# Shaping a nanobody against a bacterial aldolase

The target is 4-hydroxy-2-oxo-heptane-1,7-dioate aldolase from Alphaproteobacteria: MTRRLSHALAEARTAGRPLLNGWMMTPEPAVLEALAAHDWDCLTLDLQHGQIDPTQARTLARTAAGLDLPLLARPAWNDMAQISRLLDDGFEGIICPMVNSAADARQLARAVHYAPSGERSYGPVRARAAYGADYWKESSDNLLVLAMIETREALEALPDILAVDGISGVYVGPADLSLTMIGQPTGEPTNPEVVAAVDRIRETAQAAGGFAAVHNLTPDHASKMAAKGWDMVTGPSDIALLSGASAAAVKQIRG

The starting binder is a nanobody of 118 residues: QVQLVESGGGLVQPGGSLRLSCVDSRSSISSFINNWYRQAPGKERELVAALARDGTANYADSVKGRFTISRDNAKNTVYLQMRDLKPEDTAVYYCNLPSNPFRPNEPWGQGTQVTVSS

Predicted complex (target, then binder):
């Protein structure tokens, strides 16, 4: 039985902790294997700002399945064609960028779910092979569908976004949120207005019964967010981990 | 209307056993994830046991080895078998049968009280 994202969530919740989400910017199976050697609960492949195209994402999905590691994807945009292809390839979560209104959230929900709940076209060749012949009957109950809240407009629309059927919850993108609120694209903001907005997003989502997730850049910040009661926290990306370790190695060798 | 009815609670001495039951008026519990939560006085509600559709069970560390979640499809009933009960297990126990694990079901049932004392 392939370990599912819902299994990872049940494990995390009975342990009293958030899902720990890794972030991949590179298309390399070897990097995925290196991450999988450690206790990440799931990984997200970034097709928006990462160097991963849809064909490479499929290859990584095959690699992850062999390691029992559930995958999410951030698509390049709120695009039905890309989203449905990712889901057909067996991704169990979608983190959709720039969802600024209930209309955007409804567009996302239509892309993810089959009729009558949505408009996703039937053809889940890889997902059916990975999860069984009944995948189409159960997919809507096994998909984590997250609307990114990363603008002032999205923050204002938050209750309406959360009310859309077929949306699991929200994912905070602090860099763009900071950019639109205070003119600075800070990924780990300290500005009190932005910090309060991030806390309010979590509280509002959870009060509505929704899933609340947050992006982090460093282990220290991710650890602090984990202590605040988020359902999922994202740790440093593969590139950030490599860059940090490389810098430390050079410093140590050169003295 | 969906009604979740928990039963089987009561007063028990430390080291004792109880079996909680949860019956749902909906047609089939196998279509749902089966969860047991508990809430002690002054504490937040916590998930203590979860049973996935495929039968995979997960437990909070505080109850592992002592509690067993199961279901009987013929009786449309979810069980929580509790053994070696301790005073810290004192709480109201709730079942929760969501179809979607990422958005827990509402409403909750009334719960069943478990009290463990000498």

The site combines the target's N-terminal helix, from Leu5 to Thr14, with the stretch from Glu138 to Leu144 and residues around Ser168 and Phe211. The nanobody meets it mainly through two loops, CDR2 and CDR3.

Numbering is sequential along each chain, without an antibody scheme, and residues belong to the binder unless assigned to the target. Every structure and effect on binding here comes from a computational prediction, and none is measured.

## 1. Phe102Trp and Pro104Leu

What happens when CDR3 takes Phe102Trp and Pro104Leu? The predicted effect is positive, and both changes are kept.

Phe102 lies against target Leu5, Ser6, Leu9, Asn142, Leu143, Leu144 and Phe211, a largely hydrophobic patch. Tryptophan retains these contacts, reaches target Ser168 and hydrogen-bonds to the backbone of target Asn142 and Leu143, using a ring NH that phenylalanine lacks. Pro104 only grazes the target, whereas Leu104 makes a backbone-to-backbone hydrogen bond with target Gly209. Either change could supply the gain.

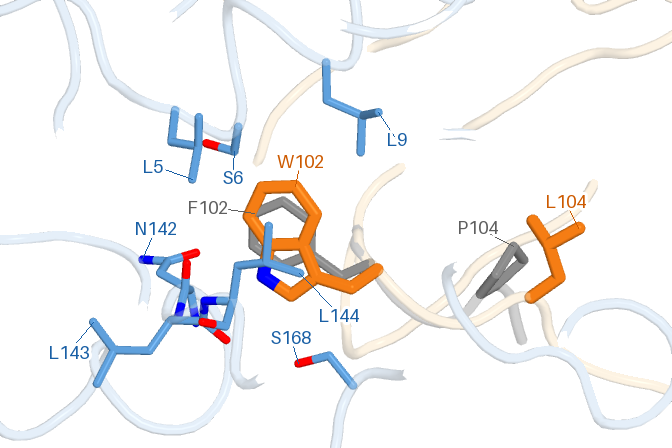
Phe102Trp and Pro104Leu, with old side chains in gray, new ones in orange, and target residues including Leu9, Asn142 and Leu143 in blue. Here and below, any dashes link polar atoms that lie close in one sampled model; the text follows the consensus of the predictions, so the two can differ.

## 2. Asp54Asn, Pro101Leu and Arg103Gly

How does the design respond to Asp54Asn, Pro101Leu and Arg103Gly? The combination is expected to hurt badly and is dropped.

In the best design so far, Asp54 hydrogen-bonds to target His7, the Pro101 backbone to target Arg13, and Arg103 to the backbone of target Ile167 and Ala208. The variant cannot be placed reliably on the target, so its contacts are unknown. Losing the arginine side chain is one plausible cause.

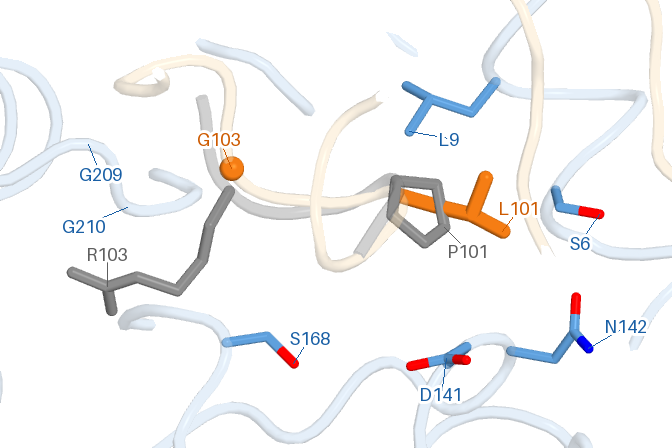
Pro101Leu and Arg103Gly, with target Ser6, Asp141, Ser168 and Gly209.

## 3. Phe32Leu, Ala52Leu and Thr56Val

What do Phe32Leu in CDR1 and Ala52Leu and Thr56Val in CDR2 do together? They are expected to help, and all three carry forward.

Ala52 has no stable contact, but leucine reaches His7 and Ala10 on the target helix. Val56 touches target His7 more lightly than threonine does, and position 32 has no stable contact before or after. Filling space beside the helix is a likely explanation, although Ala52Leu is not tested alone.

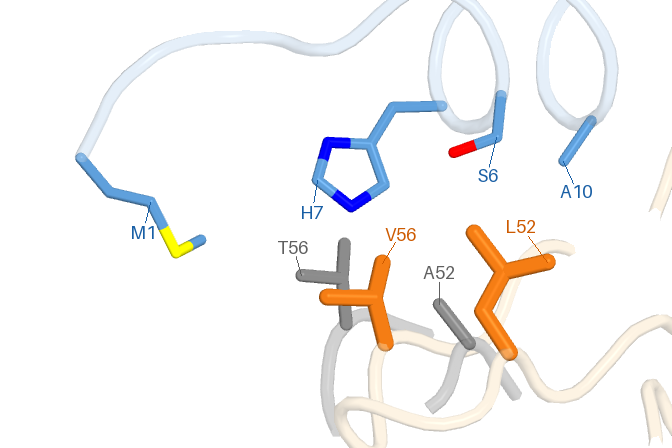
Ala52Leu and Thr56Val, with target Ser6, His7 and Ala10.

## 4. Arg53Gly and Asp54Phe

What if Arg53Gly and Asp54Phe remove two neighboring charges from CDR2? The predicted effect is strongly negative, so neither stays.

Arg53 loses its salt bridge to target Asp141, and glycine merely brushes target His7. Phe54 rests against target Glu138 but gives up the aspartate's hydrogen bond to target His7. Nonpolar contact seems a poor substitute for these polar pairings.

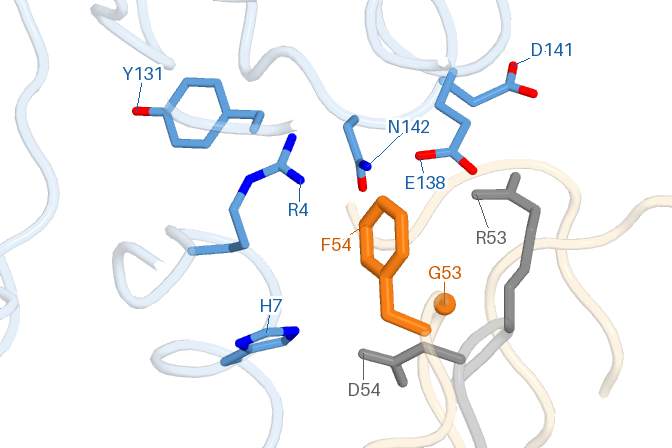
Arg53Gly and Asp54Phe, with target His7, Glu138 and Asp141.

## 5. Ser99Lys and Trp102Val

How do Ser99Lys and Trp102Val fare in CDR3? This pair is expected to hurt greatly and is set aside.

Valine still meets target Leu144, Ser168 and Phe211, but loses the rest of the patch and the hydrogen bond to target Leu143. Nearby, Arg103 and Leu104 lose their bonds to target Ala208 and Gly209, respectively. Lys99, like serine, hardly reaches target Asp141. An underfilled patch probably unsettles the loop.

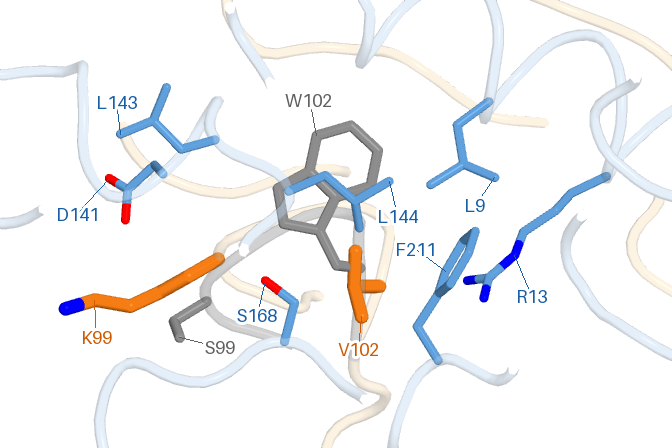
Ser99Lys and Trp102Val, with target Asp141, Leu143, Leu144 and Phe211.

## 6. Ile33Leu and Asn105Asp

What comes of Ile33Leu in CDR1 with Asn105Asp in CDR3? The predicted effect is positive, making this the best design so far.

Neither old residue has a stable contact. Leu33 now skims target Leu9, Ala10 and Arg13, while Asp105 rests on target Gly209. Elsewhere, Leu32 gains target Ser6, Pro101 gains target Asp141, and Arg103 adds a hydrogen bond to the backbone of target Leu162. The benefit may come from better seating of both loops.

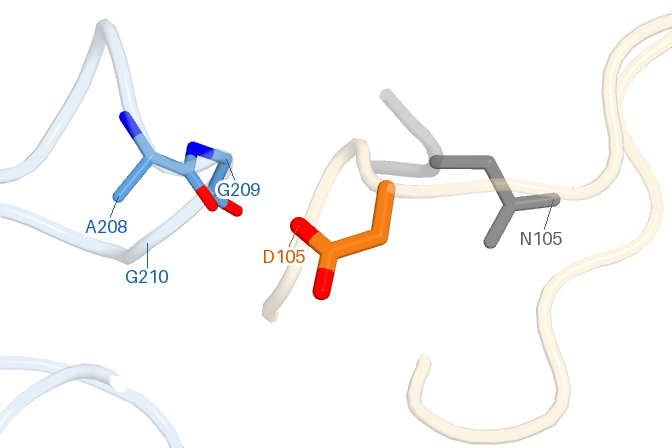
Asn105Asp, with target Ala208, Gly209 and Gly210.

## 7. Ser99Asn and Leu104Val

Where do Ser99Asn and Leu104Val lead? They have a large negative predicted effect and are discarded.

Val104 keeps the backbone bond to target Gly209 but loses leucine's contact with target Arg13. Arg103 also loses its bonds to target Leu162 and Ile167, while position 99 remains marginal. The shorter, beta-branched valine may disturb its neighbor, though Asn99 could contribute.

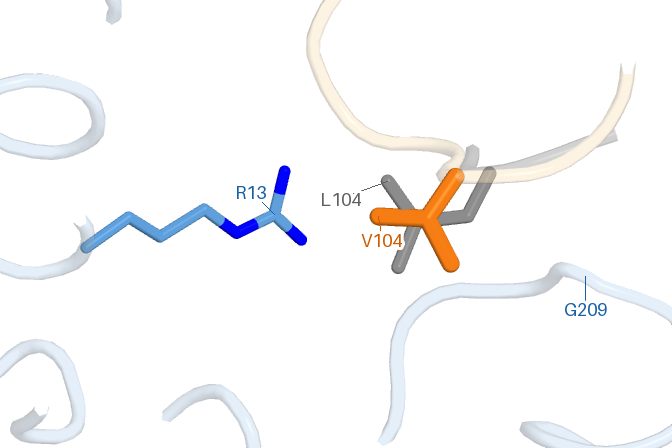
Leu104Val, with target Arg13 and Gly209.

## 8. Ala57Thr, Asn58Ser and Ser99Thr

What about Ala57Thr, Asn58Ser and Ser99Thr, all small hydroxyl-bearing replacements? The predicted effect is roughly neutral, and they are not adopted.

Asn58 lies against target Ala10, Glu11 and Thr14. Serine loses the glutamate contact but hydrogen-bonds to the threonine, perhaps an even trade. Position 57 still has no stable contact, and position 99 still only grazes target Asp141.

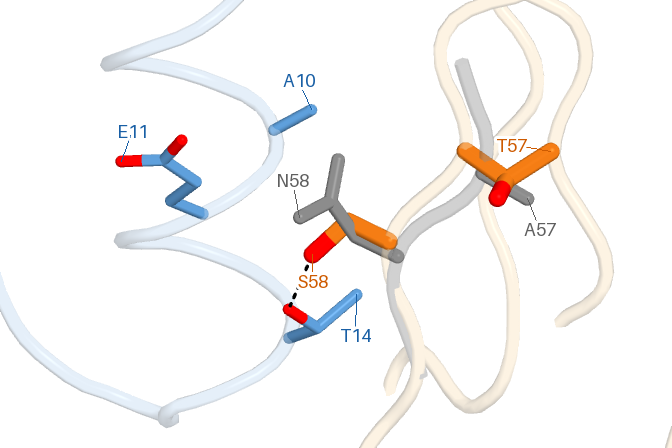
Ala57Thr and Asn58Ser, with target Ala10, Glu11 and Thr14.

## 9. Asp54Arg and Tyr59Thr

What follows when the charge reversal Asp54Arg joins Tyr59Thr? The variant is expected to hurt binding severely and is rejected.

Beforehand, Asp54 bonds to target His7 and Tyr59 lightly touches target Thr14. Afterward, no dependable binding arrangement emerges. Arginine may be a poor partner for the histidine, or the tyrosine may support the nanobody's own structure.

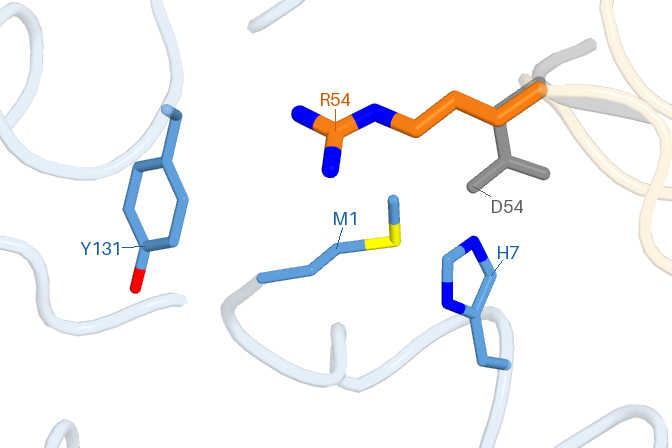
Asp54Arg, with target Met1, His7 and Tyr131.

## 10. Val56Ala and Pro101Thr

How does the interface take Val56Ala and Pro101Thr? Little difference is expected, and the best design so far stands.

Thr101 trades proline's backbone bond to target Arg13 for hydrogen bonds with target Asp141 and Asn142. Meanwhile, Ala56 loosens the contact with target His7, and Arg53 loses its salt bridge to target Asp141. Gains and losses appear to cancel.

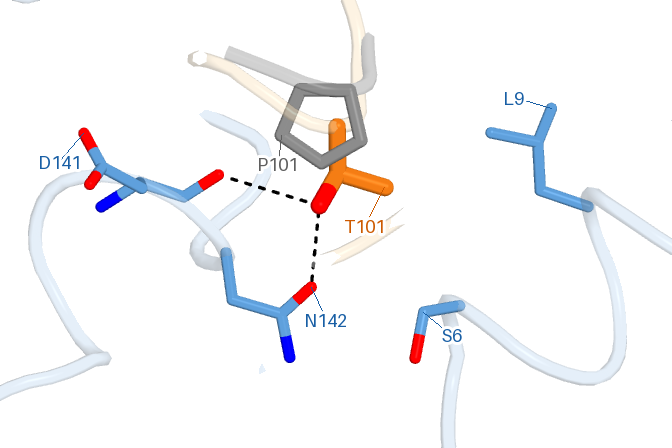
Pro101Thr, with target Ser6, Asp141 and Asn142.

## 11. Asp54Thr and Trp102Ser

What results from Asp54Thr with Trp102Ser? The predicted effect is sharply negative, and both are dropped.

Of all the tryptophan's partners, serine retains only target Phe211. Thr54 loses the bond to target His7, and the nanobody shifts on the target. As with valine, a small residue at 102 seems unable to span the patch, although the loss at 54 may share the blame.

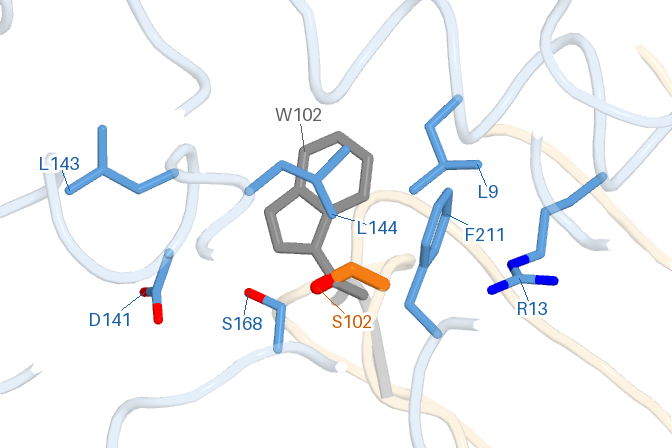
Trp102Ser, with target Leu9, Leu143, Leu144 and Phe211.

## 12. Val56Leu, Tyr59Gly and Pro101Ser

Do Val56Leu, Tyr59Gly and Pro101Ser help or hurt? They are expected to hurt a great deal, so none is retained.

Before the changes, Val56 meets target His7, Tyr59 grazes target Thr14, and Pro101 engages target Arg13 and Asp141. The variant's placement is too uncertain to describe. Adding glycine while removing proline might make the loops too flexible, but variant 10 shows that the proline can be replaced.

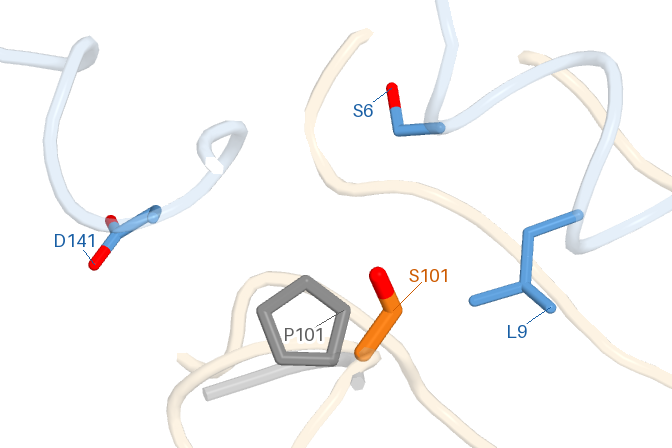
Pro101Ser, with target Ser6, Leu9 and Asp141.

## 13. Leu32His, Ala50Gly and Leu52Val

What is the effect of Leu32His, Ala50Gly and Leu52Val? It is predicted to be strongly negative, and the variant is left behind.

Leu32 by now touches target Ser6, Asp141 and Asn142, none of which histidine holds. Val52 keeps target His7 but loses target Ser6, Gly50 gives up a light touch on target Ala10, and Val56 slips off target His7. Together, the changes seem to thin the packing along the helix.

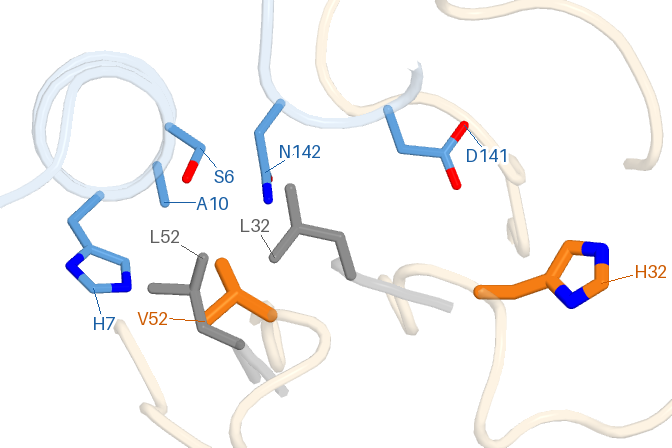
Leu32His and Leu52Val, with target Ser6, His7, Asp141 and Asn142.

## 14. Arg53Glu, Asp54Gln and Tyr59Asp

How does CDR2 perform with Arg53Glu, Asp54Gln and Tyr59Asp? These changes are expected to hurt considerably and are not kept.

Arg53 forms salt bridges with target Glu138 and Asp141, whereas glutamate puts a like charge near target Glu138, probably causing repulsion. Gln54 only brushes target Met1 and His7, without the aspartate's hydrogen bond. Position 59 stays peripheral.

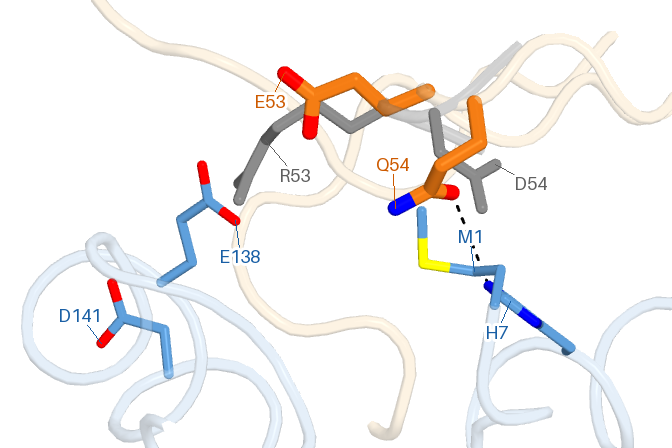
Arg53Glu and Asp54Gln, with target His7, Glu138 and Asp141.

## 15. Leu104Met and Asp105Thr

What do Leu104Met and Asp105Thr bring to CDR3? Their predicted effect is negligible, so Leu104 and Asp105 remain.

Methionine preserves both the contact with target Arg13 and the backbone bond to target Gly209. Threonine rests on that glycine as aspartate does, suggesting that position 105 does not require a charge.

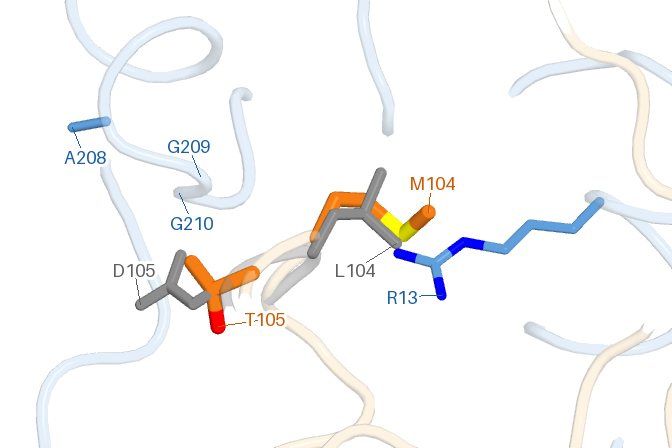
Leu104Met and Asp105Thr, with target Arg13 and Gly209.

## 16. Leu33Asn and Arg103Thr

What happens with Leu33Asn and Arg103Thr? A large negative effect is predicted, and the pair is discarded.

Arg103 hydrogen-bonds to the backbone of target Leu162, Ile167 and Ala208, while threonine only touches target Ser168. It presumably lacks the reach and multiple donors of arginine. Asn33 loses leucine's faint helix contacts, and neighboring Leu32 loses its packing, so both loops may contribute.

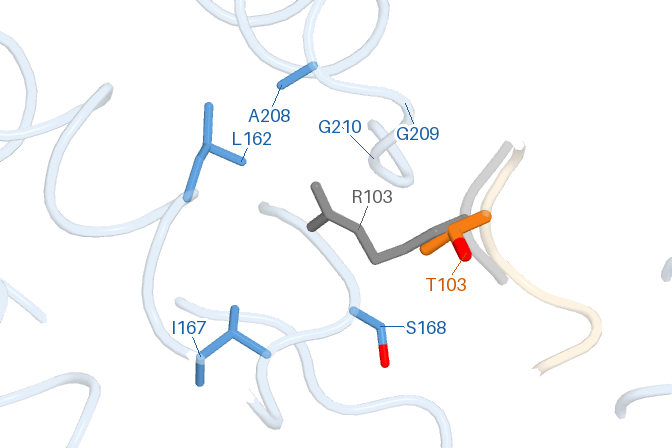
Arg103Thr, with target Leu162, Ile167, Ser168 and Ala208.

## 17. Leu33Phe, Arg53Val and Tyr59Asp

How do Leu33Phe, Arg53Val and Tyr59Asp work together? They are expected to hurt and are not carried forward.

Phe33 settles against target Ser6, Leu9 and Ala10, making fuller contact than leucine. However, Val53 loses the salt bridges to target Glu138 and Asp141, and Asp59, like tyrosine, only grazes target Thr14. The added packing apparently falls short of offsetting the losses.

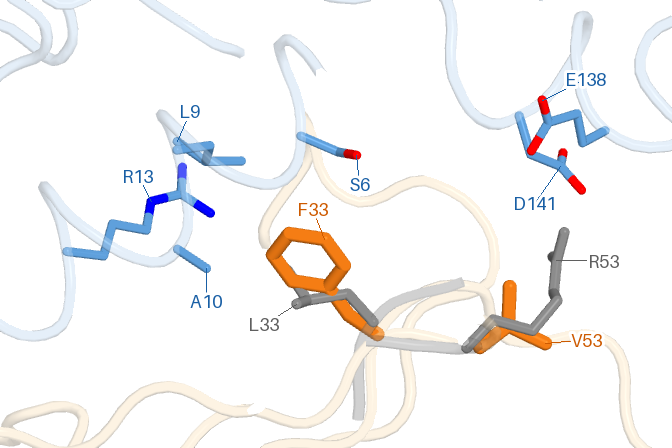
Leu33Phe and Arg53Val, with target Ser6, Leu9, Ala10, Glu138 and Asp141.

## The resulting design

Variant 6 is the best overall, with a confidently modelled interface and far better predicted binding than the start. It carries Phe32Leu, Ile33Leu, Ala52Leu, Thr56Val, Phe102Trp, Pro104Leu and Asn105Asp.

Its sequence is: QVQLVESGGGLVQPGGSLRLSCVDSRSSISSLLNNWYRQAPGKERELVAALLRDGVANYADSVKGRFTISRDNAKNTVYLQMRDLKPEDTAVYYCNLPSNPWRLDEPWGQGTQVTVSS

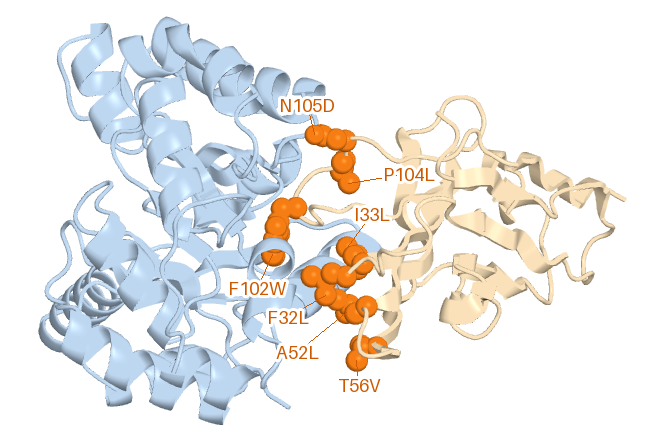
The final complex, with the target in pale blue, the binder in pale orange, and side chains that differ from the start as orange spheres.

## What this target wants

Every variant combines changes, so preferences at single positions are inferences.

In CDR3, the predictions favor tryptophan at 102, covering the hydrophobic patch while bonding to the target backbone, and arginine at 103, reaching further backbone groups. Leucine or methionine at 104 suits target Arg13, and 105 accepts aspartate or threonine.

In CDR2, they favor a positive Arg53 facing target Glu138 and Asp141, with Asp54 paired to target His7. Leu32, Leu52, Asn58 and framework Leu47 complete the packing along the target helix.

The predictions argue against shrinking 102 or 103, removing or reversing the charges at 53 and 54, and shortening the leucines at 52 and 104. Tyr59 and a small residue at 99 also look worth keeping, although their slight contacts do not explain why.